The starting design is a 68-residue minibinder that lays its first strand alongside a strand of the target, a LacI/PurR family DNA-binding transcriptional regulator from Victivallis, and rests its helix against neighbouring target helices.

Target sequence: MENSRQPRRRTKAARVQQEIIERINSGIYLGKLPGVNQLAQEFAVNPLTISKVLRNLSELGLVYQRERIGTFVGRKRRIGFLIFKSDRDRQGNPDHLISYYKIIRGCARVMEPEHLTLHSLVAASNEAEAIEQLKREVDALVFSTAGSVSEEELAITAGVPRVRVLGDYRQRSGYPQITYDNDAIGPLAAEYLVRCGCRRFITFGPLPENLNESRYRSFAARVAEFGHRVTELPLDPYFLPFSEYMEQGRRQLAPALESREPTGIFVPNDLACTPLYQIIYQLGRNPAEFTIVGCDNNDFHLHGLYPRPVAIDIRMEDIGRDAAHVLLEIINGRRPADDCDKIIKTPELVIPSSFVRSAAGYELQGGAAEAERRVRLSPP

Starting binder: MSPKPSITEFRRNDDGNAQVIVYPVNSSREPLGKATISGDDYTIEPKDPKDPEIRSPLRFLLRIARRL

Predicted structure:
């Protein structure tokens, strides 16, 4: 006797739906779900049952579908990029978005095009109206500071899921951080320049403050271990009109470049590579006469320089990918918002395709099919 | 005097086109300008932004958006 008052068994659709929800909540499904046919096989149901379940989940806001691509976890996400101004930035500054585009790109590639609503703001910590407006527009923040995170910066970024990118990893934090090993940069540059046969060493670039302090210090220390000395020529582009910056840079570099000994130049931030090349030309010299190593590997700074300098890549695109993954885990409740975990990327030496600079001149790298090479400090 | 802060939105529409939209920091939320990229082509609204505080940022942001 069929009794209509007995509890009905869950339909196959309801059971599959609940299991998919549990997999989303546990993080088994993060981003793209398996295709309809694969899910049908896994759950031993008709593909039409899977399509119905996915449509129901979409109406509940738990997945979204992209025509001909697949089904993805969640709804559209909005990520804010908050770049805090330094004191130098407050007095006159370049646009910092050039410095961060690879982080933005890495984040965007995790989020897929339909999820791509990215908001960026460059602000001082006391520009509360702007920062609060950004926070209302986004589900989570990626933030970066010029130095150690201040109490004000920590307070104004509270109340939303957040992750710090870049910066010194040794500062205590109440937030996740994705950064790189800044202390490895100087030694990597020094070892490369020595291997190229350099006997004179110059550091040219912004003032040795914040992360640059370690780059200047660790480079000089490693060069000294090889029995050489470094001429340090810090010059801050942010406080001088460009013509004065170039004139002062020329006055400093002219005597430093007079030697005909093989000379290596470390540029701790590759934004100074363009003015370095211009100064070398103004002195009647060619950048190819020197072995030049920049840092960050930012195409906006290095594109068009001939020969393109070797650069240490701090892996900003990978940092952006990891930042997106961390924020999605926090948004979805799989990671505590106050997690203090840190991901520290090992920088890579990037040698441009076709040529390797040595102290004696240009040297072709491998055959015609050789691509650029990446080298890390190893082993750990 | 520092430039006024603005919020830049980078998004991709359902049709696959990329957009860059610049908003003022104020309650109006009316865009200062936007650019839309479709393949190799782009459009800018307003069509002829004469204000350098809007034209220059939009041109610059297009370079970033093409790399996203």

Binder Thr8 and Phe10 pair through backbone hydrogen bonds with target Ser120 and Leu118. Toward the binder's C terminus, Phe60, Ile64, Arg67 and Leu68 cover a largely hydrophobic target surface that includes Leu97, Ile98, Tyr101 and Ile104. All structures and outcomes here are computed predictions, untested at the bench. Each mutant carries swaps in the binder and is compared with the incumbent, the best design up to that point.

Asp15Arg reverses the charge of a loop residue that has no steady contact with the target. The modelled interface improves, and the mutant becomes the incumbent. Arg15 finds no lasting partner either, so direct contacts do not explain the gain.

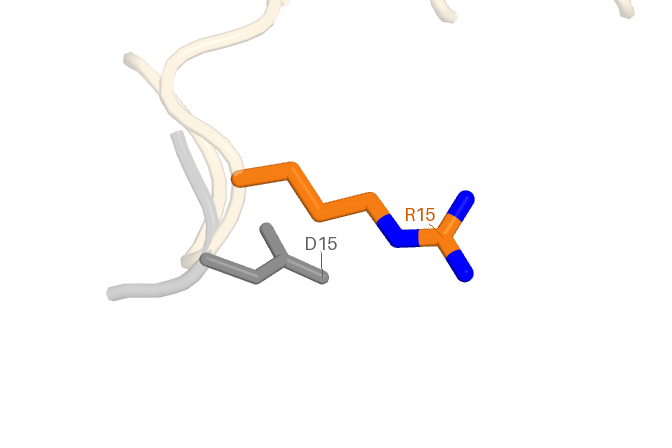
Asp15Arg, with the old side chain in gray and the new one in orange; target residues, blue in these close-ups, are too distant to be drawn here. Throughout, dashed lines are the polar contacts of just the one model drawn; the text follows the consensus of the predictions, so the two can differ.

Thr8Val/Ile64Val alters a strand residue whose backbone pairs with target Ser120 and a helix residue that, in the incumbent, lies against target Leu97 and Phe300. The modelled interface deteriorates, and both swaps are dropped. Val8 keeps the strand pairing and adds contact with Leu97, whereas Val64, a carbon shorter than isoleucine, no longer reaches Phe300. That lost hydrophobic contact is the likelier cause, though this pair alone cannot establish it.

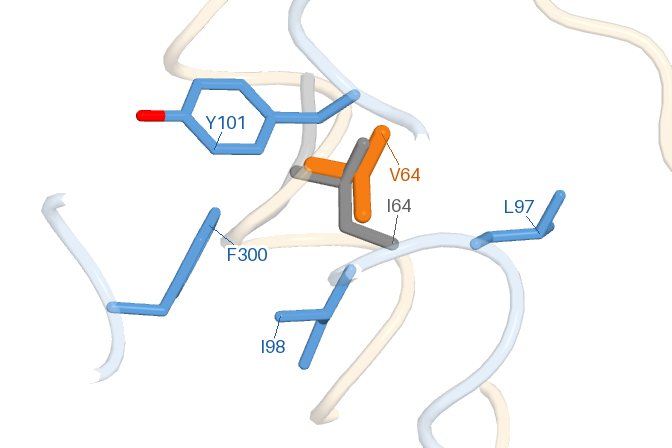
Ile64Val beside target Leu97, Ile98, Tyr101 and Phe300.

Pro3Ile/Pro57Tyr replaces prolines in the N-terminal loop and the helix, neither in steady contact with the target. This time the modelled interface improves, and both swaps are carried forward. Ile3 grazes target Gly92, and Tyr57 brushes Pro94 and Leu97. Binder Phe60 also gains contact with target Pro94, while binder Pro5 leaves target Ala130. Fuller coverage around Pro94 may help, as may freeing the backbone from proline's constraints, but the swaps' contributions cannot be separated.

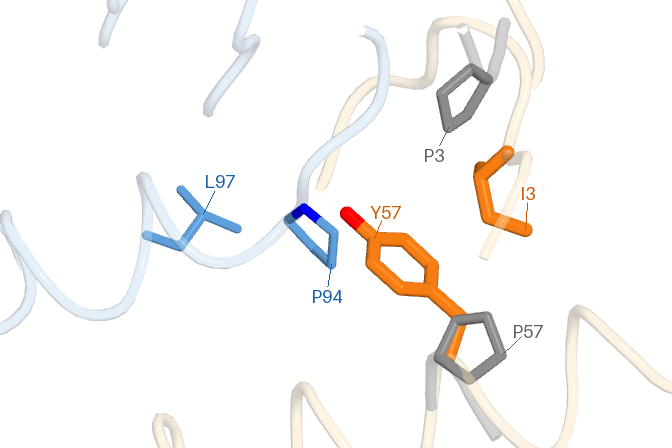
Pro3Ile/Pro57Tyr, shown with target Pro94 and Leu97.

In Phe10Trp/Ala18Arg, the outgoing phenylalanine touches target Ile104 and pairs with the Leu118 backbone, while the alanine on the second strand has no steady partner. The modelled interface improves, making this mutant the incumbent. Trp10 keeps the pairing, spans Leu97, Ile104 and Leu118, and hydrogen-bonds to Ser120. Arg18 forms a salt bridge with target Glu112, although binder Phe60 loses its contact with Pro94. Either swap could be responsible: tryptophan offers a broad ring with a hydrogen-bond donor, and arginine brings positive charge within reach of an acid.

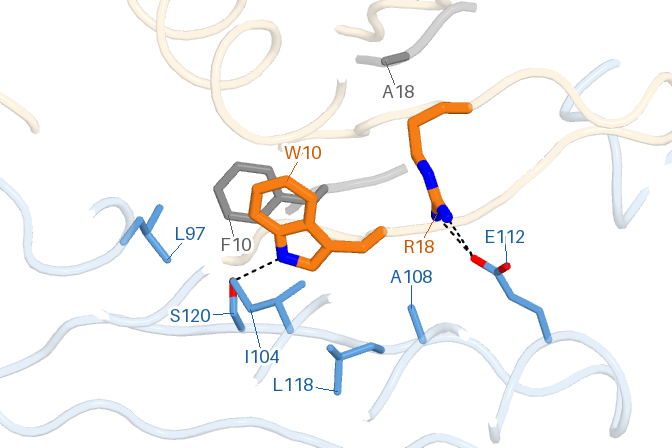
Phe10Trp/Ala18Arg among target Leu97, Ile104, Glu112, Leu118 and Ser120.

Lys4Asp/Thr8Val combines a charge reversal at a loop position lacking steady contacts with a swap at the threonine paired to target Ser120. The modelled interface is essentially unchanged, so the incumbent stays. Asp4 has no consistent partner, and Val8 preserves the backbone hydrogen bonding, as expected of another branched residue suited to strands.

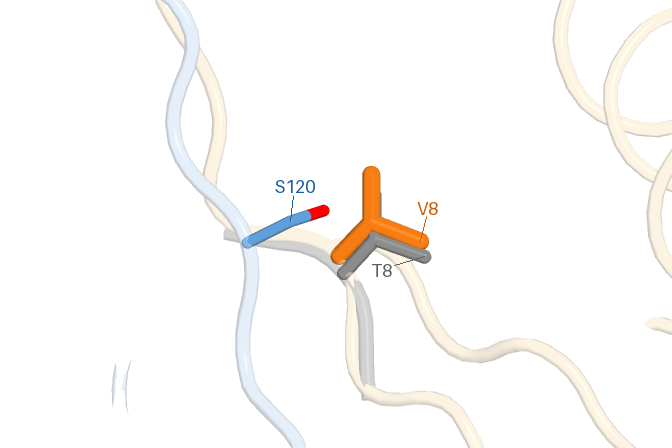
Thr8Val next to target Ser120.

Arg12Lys/Leu61Phe changes a strand arginine, by now salt-bridged to target Glu112, and a helix leucine that only skims target Leu97. With these swaps the modelled interface deteriorates, and neither is kept. Lys12 still touches Glu112 but loses the salt bridge, perhaps because lysine lacks arginine's reach and broad charged tip. Phe61 settles against Leu97 while binder Trp10 loses contact with it, suggesting that the rings compete for the same surface.

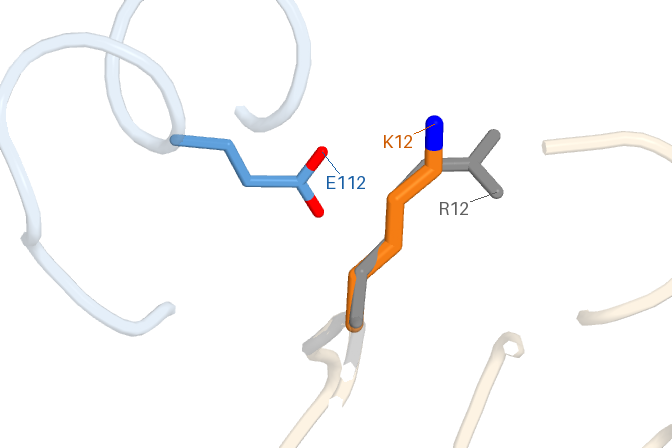
Arg12Lys with target Glu112.

Glu9Ile/Arg18Lys replaces a strand glutamate lying across target Thr117 and His119, together with the other arginine bridging to Glu112. The modelled interface deteriorates, leaving the incumbent in place. Ile9 touches only His119, and Lys18 has no steady target contact. Binder Arg29 is no longer close to the like-charged target Arg78, but any relief is evidently insufficient. Losing the salt bridge, the Thr117 contact or both probably accounts for the decline.

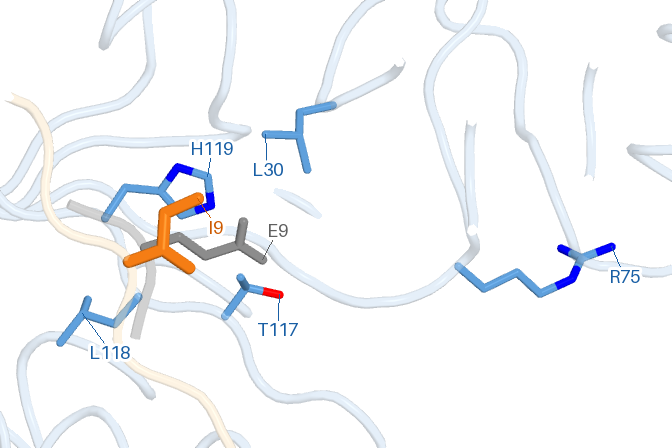
Glu9Ile near target Thr117, Leu118 and His119.

Thr8Val on its own changes just the strand residue paired with target Ser120. The modelled interface holds level, and the swap is not adopted. Val8 makes the same backbone pairing, so the threonine hydroxyl seems dispensable. This points more firmly to Ile64Val as the liability in Thr8Val/Ile64Val, although that mutant came from an earlier incumbent.

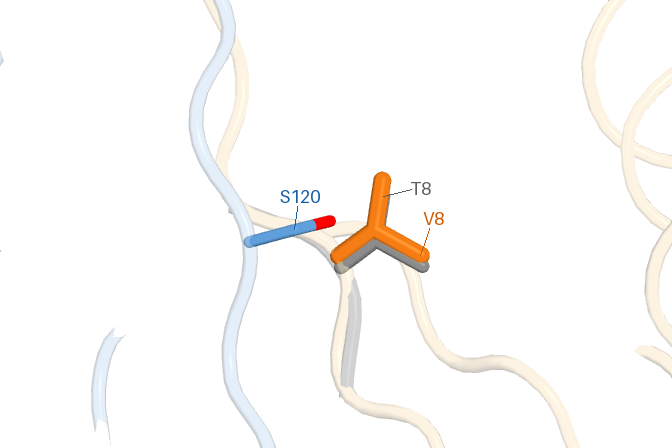
The single swap Thr8Val opposite target Ser120.

Lys4Asp/Arg67Gln changes the unengaged loop lysine and a helix arginine that leans on target Tyr101 and Phe300, hydrogen-bonds through its backbone to Arg105 and forms a salt bridge with Asp299. There is little change in the modelled interface, and the incumbent remains. Gln67 retains all of these but the salt bridge. Asp4 now bridges to target Lys85 and touches Gly92, and binder Phe60 regains Pro94. Either the Asp299 bridge matters little or the new contacts offset its loss.

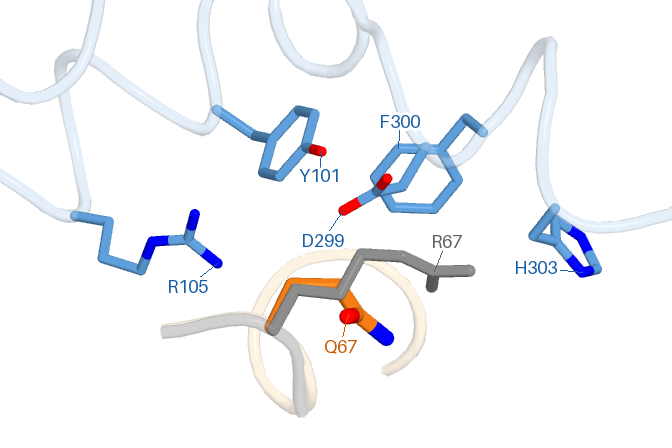
Arg67Gln amid target Tyr101, Arg105, Asp299 and Phe300.

Asp14Ser/Leu61Phe swaps a loop aspartate with no steady contact in the incumbent and the leucine at the edge of target Leu97. Here the modelled interface deteriorates, and the mutant is discarded. Ser14 remains unengaged, while Phe61 again presses against Leu97. Both mutants containing Phe61 fare worse, which suggests that the ring fits poorly, though it is never tested alone and Trp10 shows no loss of contact this time.

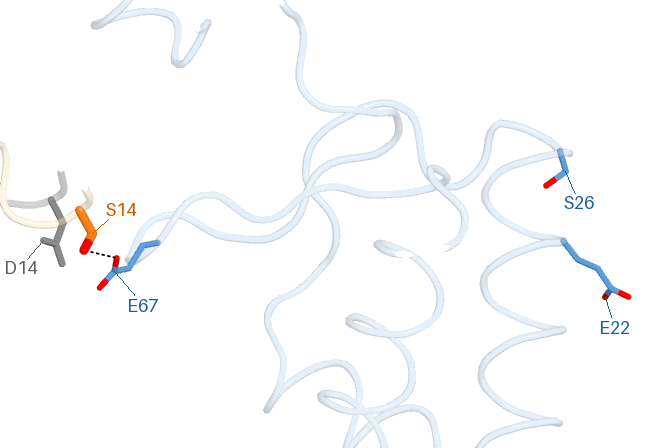
Asp14Ser, with target Glu22, Ser26 and Glu67.

Lys4Asp/Ala65Val involves a loop position and a helix position, neither steadily touching the target. The modelled interface stays about the same, and neither swap is retained. Asp4 forms the salt bridge with target Lys85, and Val65 makes no steady contact. Since no mutant carrying Asp4 gains ground, this bridge is probably worth little, as is common for charge pairs on exposed, flexible loops.

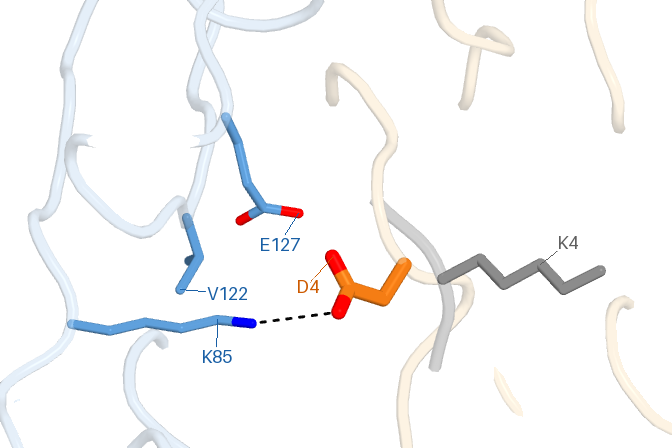
Lys4Asp with target Lys85, Val122 and Glu127.

Trp10His/Arg12Asp replaces the tryptophan spanning target Leu97, Ile104 and Leu118 and the neighbouring arginine that bridges to Glu112. The modelled interface deteriorates sharply, and the incumbent stands. His10 keeps the strand pairing, the Ser120 hydrogen bond and contact with Ile104 and Leu118, but falls short of Leu97. Asp12 puts a negative charge beside Glu112, and binder Leu68 loses its backbone hydrogen bond to target Arg109. Charge repulsion and a smaller, more polar ring plausibly both contribute.

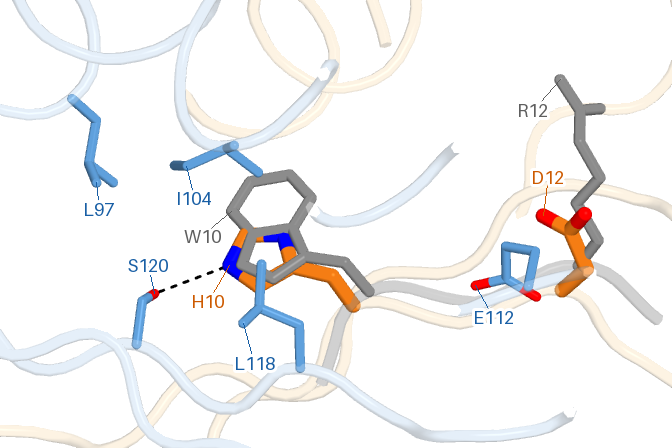
Trp10His/Arg12Asp facing target Leu97, Ile104, Glu112, Leu118 and Ser120.

Asn13Arg/Leu68Ile changes a strand asparagine with no steady contact and the C-terminal leucine, which nestles against target Ile104 and Arg105 and hydrogen-bonds through its backbone to Arg109. The modelled interface deteriorates greatly, and both swaps are rejected. The binder adopts a different pose, in which Arg13 forms a salt bridge with target Asp341 and Ile68 has no steady contact. Isoleucine's branching near the backbone may spoil the original fit, or Arg13 may favor the other placement.

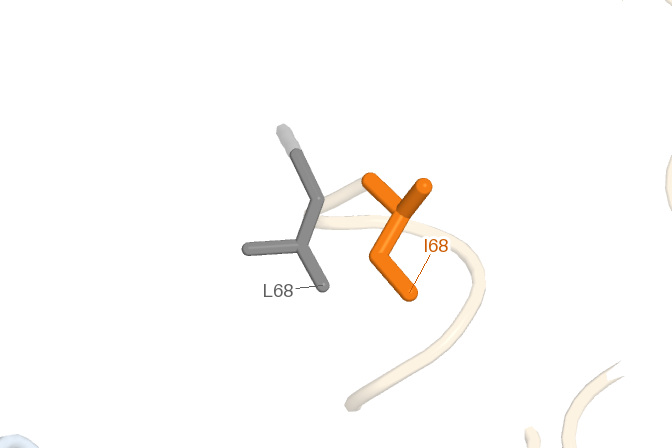
Leu68Ile, with the old binder superimposed on the new pose and no target residue near enough to be drawn.

The best design overall carries Pro3Ile/Phe10Trp/Asp15Arg/Ala18Arg/Pro57Tyr. Its modelled interface is much improved over the start and is predicted with confidence.

Final binder: MSIKPSITEWRRNDRGNRQVIVYPVNSSREPLGKATISGDDYTIEPKDPKDPEIRSYLRFLLRIARRL

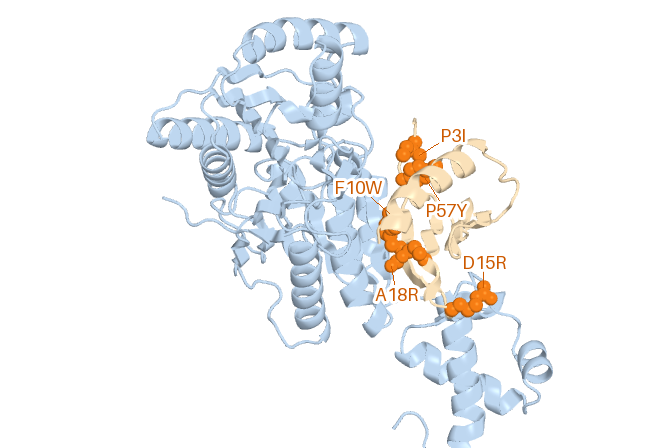
The whole final complex, with the target in pale blue, the binder in pale orange and side chains that differ from the start as orange spheres.

Against this target, the predictions favor a binder strand paired with target Leu118 and Ser120 through positions 10 and 8, with threonine or valine serving equally at 8. They favor a large aromatic at 10, tryptophan in the best design, and arginines at 12 and 18 facing target Glu112. Binder Ile7 against target Leu121, Gln133 and Leu134, and Glu9 across Thr117 and His119, support that strand. On the helix side, the preferred arrangement keeps binder Phe60, Ile64 and Leu68 over the hydrophobic surface and a long side chain at 67 against target Tyr101 and Phe300. Arg15, and Ile3 together with Tyr57, are also favored despite little or no direct contact.

Judging mostly from paired swaps, the changes to avoid are an acid at 12, lysine in place of either arginine at Glu112, a smaller residue at 10 or 64, phenylalanine at 61, isoleucine at 9, and Asn13Arg combined with Leu68Ile.